The target is urease subunit gamma: MHLMPREQEKLMIVVAADLARRRQARGLKLNFPESVAIISYELIEGARDGRTVADLMSYGTTLLTRDDVMEGVPEMIHDVQIEATFPDGTKLVTVHDPIR

The starting binder is a nanobody, numbered sequentially along its chain: EVQLVESGGGLVQPGGSLRLSCAASGRTFSSYSMAWYRQAPGKGRELVAGITTSGGTNYADSVKGRFTISRDNAKNTLYLQMNSLRPEDTAVYYCAAELYIRFGLAYVLLPGSTYWGQGTLVTVSS

Predicted structure:
């Protein structure tokens, strides 16, 4: 099976987010990469589900709390930005201060 | 580190036009999301327009249709074309650069990765 580079990166985000959620279920605090993976995954899937950019920008701030992540992680992530495909085209979604 | 120097401000009559420039010194200008902000006397700094590394643009509602943000990566320069100027556009205009790092399909803005220019004054008055 031959995947384009963006398809490969999408699969890596899905796997990383799944691993992060399994770790969270075991009671582990998430690190920086795990936190970004979960946020990115949910934004990509939300766009596929037909949610608006405005909705996703708000939704992205509800995914993880300070208690879900290792100390320092909330302060390391000022914005997460991802390009996602919506019914009316590809758009940039930016979530400011996503871990609250 | 990147240094930003704005130019092109001045006095202009209502209905007139100005073109602001922001010259960046340093490497990798093309790696920054760029924006123009403005601050009127006694008010907070507000976003005017932004342009991403991929060329996507956004504008404050108050300037849509009148202002155009653009960038020239070969010249390391950000522009703001301002048309149909109004007295309420009077402010100090600031150039900002935001460095996102790539993390898979995501881009992340880290602490200390936003850089500001010194500002250029735009006055719209008879």

All structures and effects on binding described here are computed predictions, not laboratory measurements.

What happens when the binder's CDR3 takes the edits G104Y and L105A together? The pair is predicted to boost binding, and this mutant becomes the reference, the best design so far, on which further edits are made and judged. Gly104 only grazes the target's Glu9, whereas Tyr104 lies against Glu9, Met12 and Ile13 on a target helix. Ala105 keeps the leucine's contacts with target Glu9 and Lys10 but gives up Ile13 and Ile82. The ring's coverage of hydrophobic surface may outweigh that loss, though neither edit is tested alone.

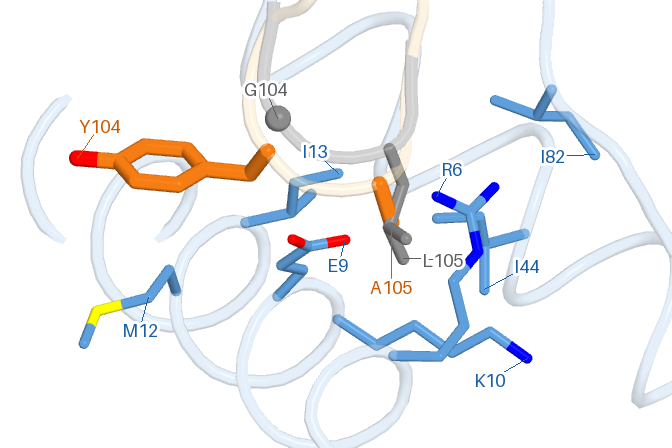
G104Y and L105A are shown near target Glu9, Lys10, Met12 and Ile13, with old side chains gray, new ones orange and target residues blue. The close-ups each come from a single predicted structure, whose polar contacts are dashed; the text counts only contacts that most of the models share.

How does G56I, in CDR2, compare with this reference? It is computed to be favorable and is carried forward. Gly56 has no lasting contact with the target, while Ile56 rests on the target's strand residues Glu83 and Thr90. The branched side chain probably helps by covering surface that glycine cannot reach.

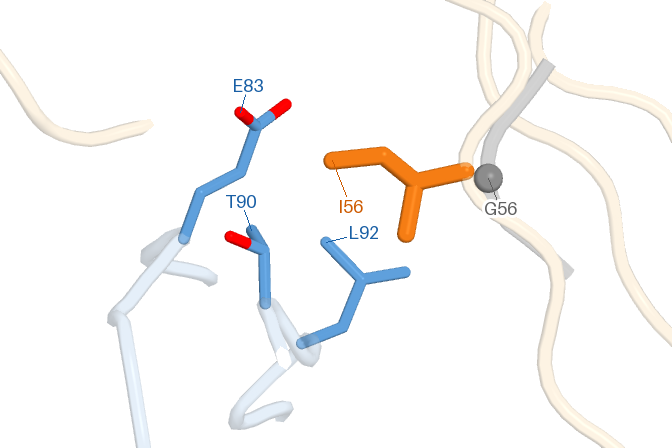
G56I is shown with target Glu83, Thr90 and Leu92.

Does R102T in CDR3 make a difference? Predicted binding is about the same, so the reference keeps Arg102. The arginine forms a salt bridge with target Glu9 but also sits near the positive charge of target Arg6, and threonine engages neither. Removing an attraction and a repulsion together may leave little net change.

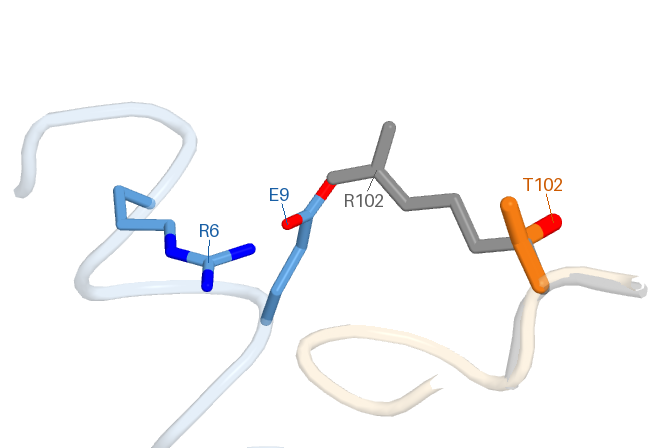
R102T appears beside target Arg6 and Glu9.

What comes of pairing T52W in CDR2 with R102E in CDR3? This mutant is predicted to diminish binding and is set aside. Trp52 keeps the threonine's contact with target Leu92 and adds Gln81, while Glu102 loses the salt bridge to target Glu9 and finds no steady partner. Since losing that bridge is tolerated with threonine, the cost may come from the tryptophan's bulk or from a negative charge near Glu9, but the two cannot be separated here.

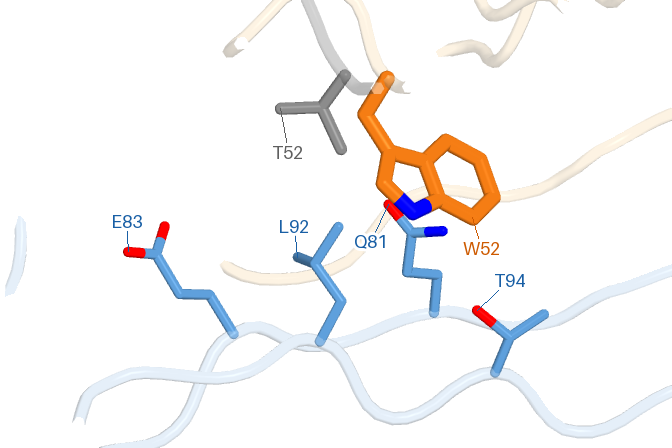
T52W is drawn among target Gln81, Glu83, Leu92 and Thr94.

How does CDR2 respond to T52N with S54R? The combination is computed to be favorable, giving a new reference. Asn52 still touches target Leu92 and adds a hydrogen bond to target Glu83. Arg54 replaces the serine's hydrogen bond to that glutamate with a salt bridge, although it also approaches target Arg6. Nearby, the binder's Ile56 gains contact with target Lys91, and its Asn58 with target Leu92. Offering the carboxylate both an amide donor and a positive charge plausibly explains the joint gain.

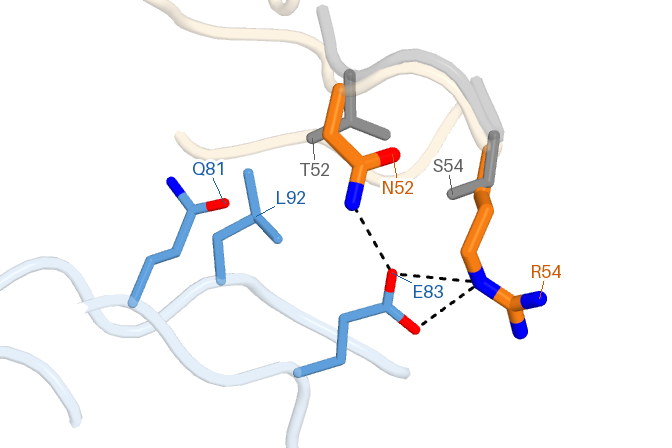
T52N and S54R are shown with target Gln81, Glu83 and Leu92.

What if the tyrosine moves along CDR3, through Y104A and A106Y? The move is predicted to diminish binding greatly, and the reference stands. Ala104 retains target Glu9 but loses Met12 and Ile13. Tyr106 presses against target Ile13, Val36 and Ser40, where alanine makes at most glancing contact, and the binder's Phe103 shifts from target Ile13, Pro33 and Val36 to Phe32. The new ring may displace Phe103 while leaving the old ring's site uncovered.

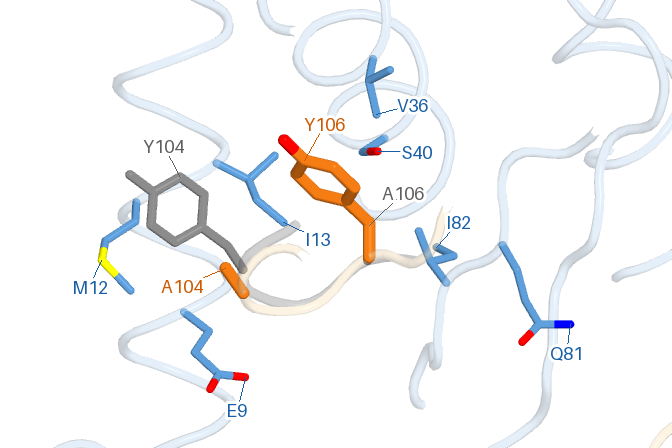
Y104A and A106Y appear with target Glu9, Met12, Ile13, Val36 and Ser40.

What is the effect of N58Y in CDR2 together with A105G in CDR3? The computed result is roughly neutral, and neither edit is kept. Tyr58 extends beyond the asparagine's contact with target Leu92 to Val53 and Met57, and the binder's Thr57 gains a backbone hydrogen bond with Leu92. Gly105, however, loses the alanine's packing against target Glu9 and Lys10, and the binder's Tyr104 also comes off Glu9. A gain in one loop may be cancelling a loss in the other.

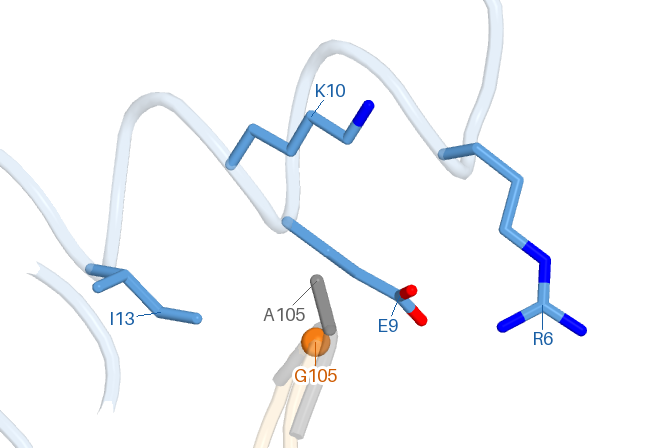
A105G is shown near target Arg6, Glu9, Lys10 and Ile13.

How does the binder fare with Y100M in CDR3? Binding is predicted to change little, so Tyr100 stays. The tyrosine lies against target Asp79 and Gln81 and hydrogen-bonds to Asp79, while methionine only brushes them. The backbone bond between binder Thr57 and target Leu92 also appears in this mutant. That might compensate, or the tyrosine's contacts may simply contribute little.

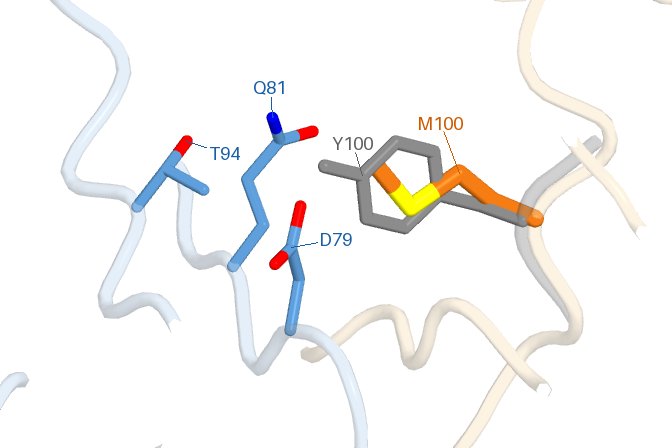
Y100M is drawn with target Asp79, Gln81 and Thr94.

What does N58F do on its own in CDR2? It is predicted to boost binding and joins the reference. Where asparagine touches only target Leu92, phenylalanine spans the hydrophobic patch of Val53, Met57 and Leu92, and the binder's Thr57 pairs with the backbone of Leu92. A nonpolar ring seems well matched to this surface. Tyrosine reaches the same residues in the earlier double mutant, which suggests that either A105G or the tyrosine's hydroxyl offsets the benefit there.

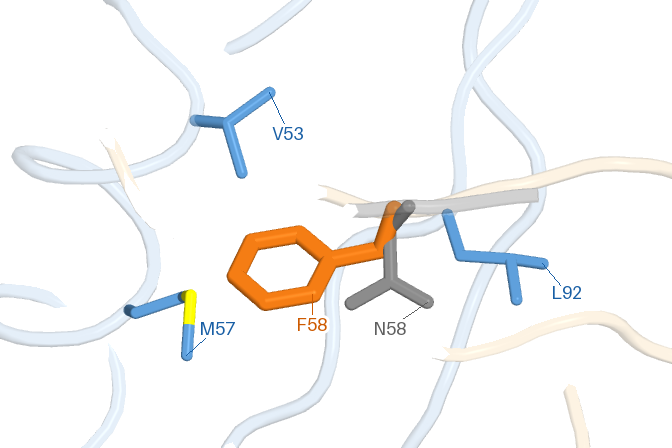
N58F is shown with target Val53, Met57 and Leu92.

What follows from R54E and I56N in CDR2? The pair is computed to be strongly unfavorable and is dropped. Glu54 puts a negative charge beside target Glu83 in place of a salt bridge. Asn56 hydrogen-bonds to Glu83 but loses the isoleucine's packing against target Glu83, Thr90 and Lys91. Target Leu92 also loses its contacts with the binder's Thr57 and Phe58. Repulsion and reduced packing probably combine to loosen the loop.

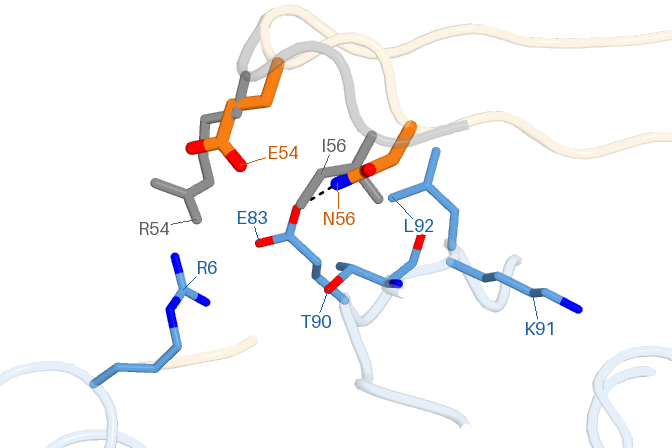
R54E and I56N appear among target Arg6, Glu83, Thr90, Lys91 and Leu92.

And if the same loop takes R54Y and F58I? These edits are predicted to diminish binding, leaving the reference in place. Tyr54 cannot form the arginine's salt bridge and scarcely reaches target Glu83. Ile58 holds on to target Met57 and Leu92 but misses Val53. Each edit removes a contact, so either or both could be responsible.

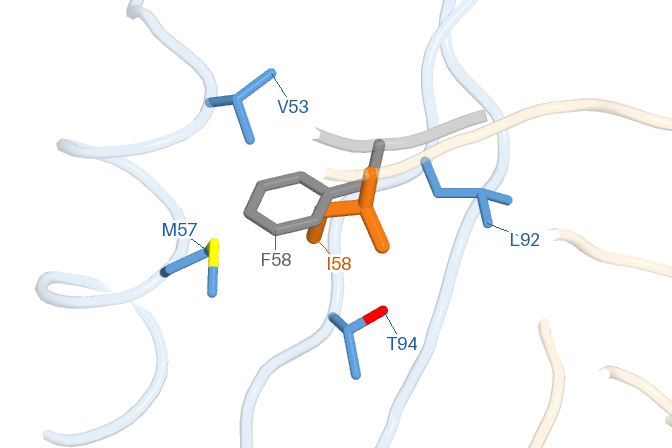
F58I is drawn beside target Val53, Met57, Leu92 and Thr94.

How do I56R in CDR2 and A105W in CDR3 play out together? The mutant is computed to be highly unfavorable and is not kept. Arg56 gains a salt bridge to target Glu83 and still touches Thr90 and Leu92, but leaves Lys91. Meanwhile the binder's Arg54 stops packing against Glu83, and its Thr57 loses the backbone bond to Leu92. Trp105 trades target Glu9 and Lys10 for Ile13. The arginines may compete for one carboxylate, or tryptophan may be too large for the alanine's place.

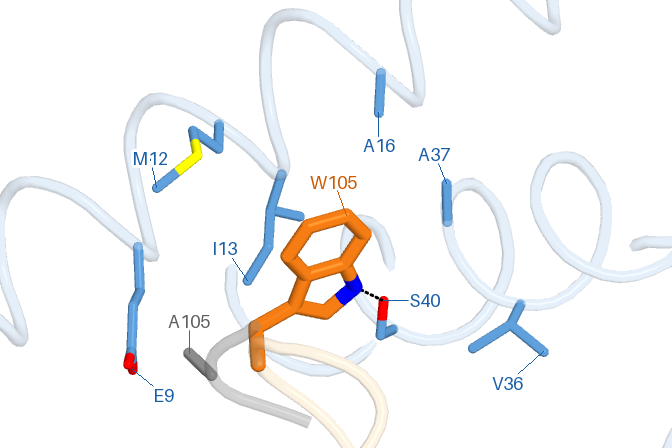
A105W is shown with target residues including Glu9, Met12, Ile13 and Val36.

What about F103L in CDR3? Predicted binding holds about steady, and the reference retains Phe103. Leucine preserves the contacts with target Pro33 and Val36 and loses only Ala37. This helical patch appears to accept a hydrophobic side chain whether or not it is aromatic.

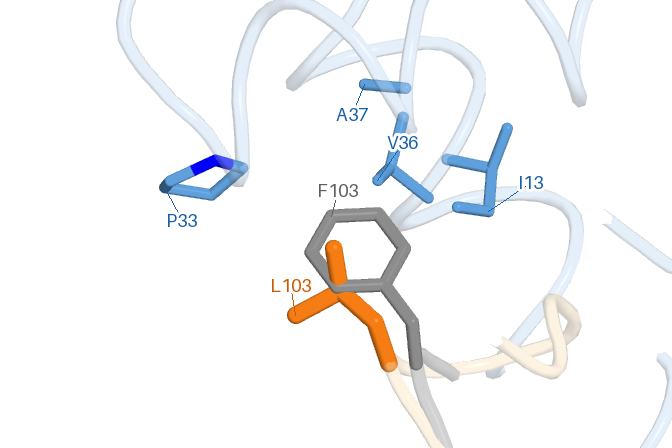
F103L appears with target Ile13, Pro33, Val36 and Ala37.

How does L110A, further along CDR3, affect the design? It is computed to be about neutral and is not adopted. Leu110 rests on target Phe32, whereas alanine merely skims target Met76 and His78. The binder's neighboring Pro111 picks up target Glu75. Either the leucine's contact is worth little, or the new one makes up for it.

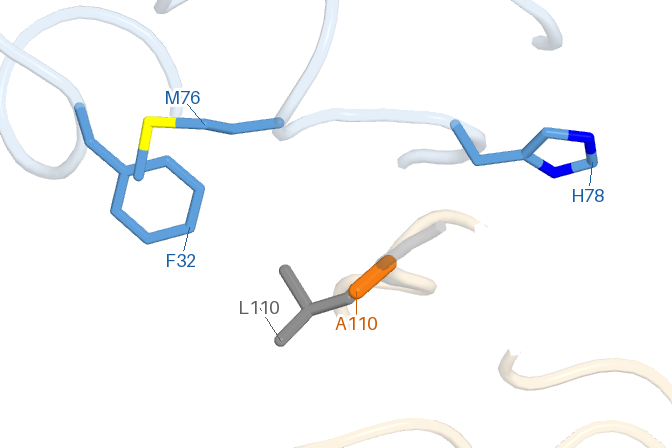
L110A is drawn near target Phe32, Met76 and His78.

What results from V108R in CDR3? The edit is predicted to diminish binding sharply, so Val108 remains. Valine sits against the target's hydrophobic Phe32 and Val36. The mutant cannot be placed on the target reliably, which leaves its contacts unknown. A long, charged side chain would presumably be hard to accommodate at this nonpolar site.

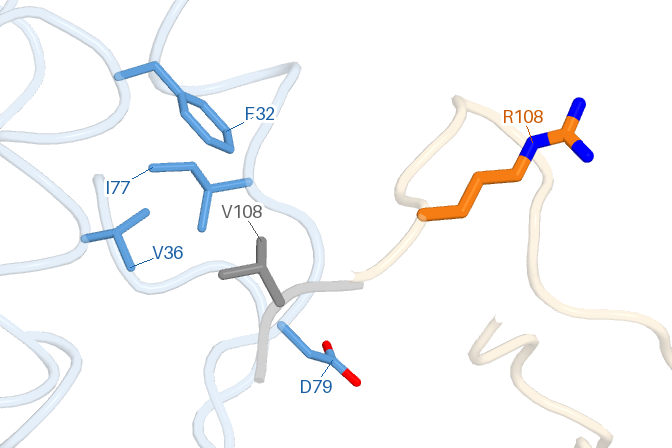
V108R is laid onto the reference's pose, with target Phe32, Val36, Ile77 and Asp79.

Where does F58L leave CDR2? Binding is predicted to stay much the same, and Phe58 is retained. Leucine touches target Leu92 but not Val53 or Met57, while in CDR3 the binder's Ala105 gains a backbone hydrogen bond to target Arg6. The contacts do not clearly explain why the lost packing costs so little. The result does caution against treating the ring as essential, or blaming the R54Y and F58I outcome on Val53 alone.

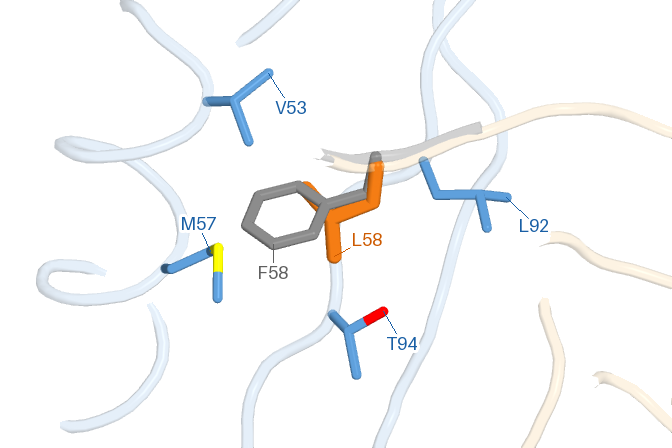
F58L is shown beside target Val53, Met57, Leu92 and Thr94.

What is the consequence of N52I in CDR2? It is computed to be very unfavorable, and the reference keeps Asn52. Isoleucine maintains the contact with target Leu92 but has no side-chain donor for the hydrogen bond to target Glu83. The binder's Arg54 also loses its packing against Glu83, and its Ile56 comes away from target Thr90 and Lys91. This single edit suggests that the asparagine both engages the glutamate and helps position its neighbors.

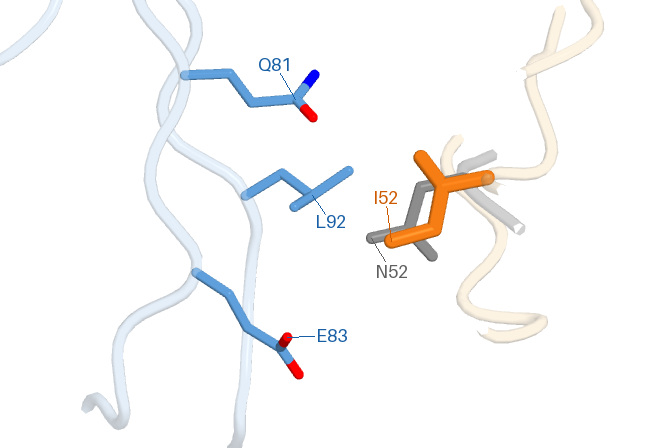
N52I appears with target Gln81, Glu83 and Leu92.

How does Y100D in CDR3 compare with the reference? This mutant is predicted to diminish binding severely and is discarded. In the current reference, Tyr100 packs against and hydrogen-bonds to target Asp79 and Gln81. With aspartate, the modelled complex is too uncertain for contacts to be read. Repulsion is a reasonable guess, since target Asp79 already has the binder's acidic Glu98 close by.

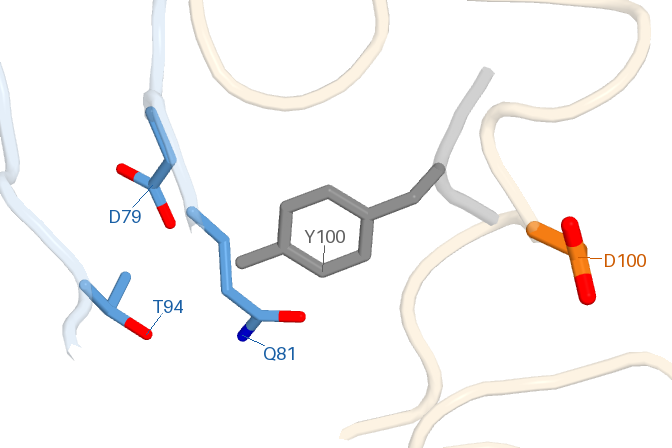
Y100D is laid onto the reference's pose, with target Asp79, Gln81 and Thr94.

What does Y100M do now that the reference carries Phe58? Once again the computed effect is about neutral, and the reference is unchanged. Methionine lies against target Gln81 but loses the tyrosine's hydrogen bonds and its packing on Asp79. Because those losses are tolerated, the aspartate's penalty more likely reflects its charge or short reach than the missing tyrosine bonds.

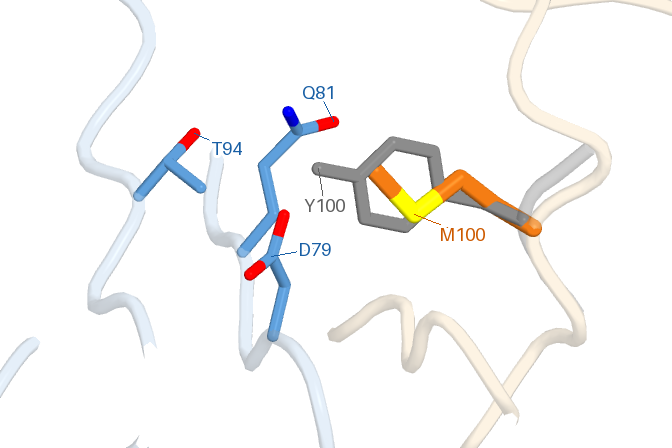
Y100M is shown alongside target Asp79, Gln81 and Thr94.

The best design overall carries T52N, S54R, G56I, N58F, G104Y and L105A, which together are predicted to boost binding greatly over the start, with a confidently modelled interface. Its sequence is: EVQLVESGGGLVQPGGSLRLSCAASGRTFSSYSMAWYRQAPGKGRELVAGINTRGITFYADSVKGRFTISRDNAKNTLYLQMNSLRPEDTAVYYCAAELYIRFYAAYVLLPGSTYWGQGTLVTVSS

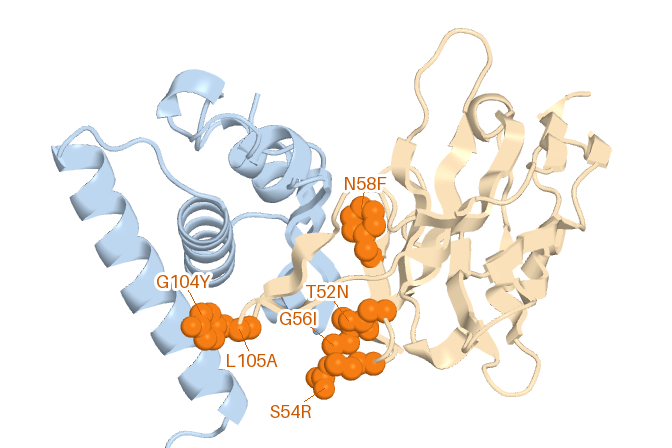
The whole final complex is shown with the target pale blue, the binder pale orange and the side chains that differ from the start as orange spheres.

In CDR2, the predictions favor polar partners for target Glu83 with hydrophobic packing alongside. That means a compact hydrogen-bond donor at binder position 52, a branched nonpolar residue at 56 and probably a positive charge at 54, although that position only ever changes alongside another. At 58 they favor a hydrophobic side chain, phenylalanine or leucine, next to the backbone bond between binder Thr57 and target Leu92.

In CDR3, they favor hydrophobic coverage of the target's helices: phenylalanine or leucine at 103, tyrosine at 104 with small residues at 105 and 106, and valine at 108. The binder's Tyr107 and Leu109 pair through their backbones with the target strand running from His78 to Gln81. Beside that strand, binder position 100 suits a sizeable uncharged residue, while 102 and 110 tolerate smaller side chains.

The predictions weigh most clearly against isoleucine at binder position 52, aspartate at 100 and arginine at 108. With less certainty, because the edits come in pairs, they also discourage an acid at 54 or 102, asparagine or arginine at 56, and bulky rings at 52, 54, 105 or 106.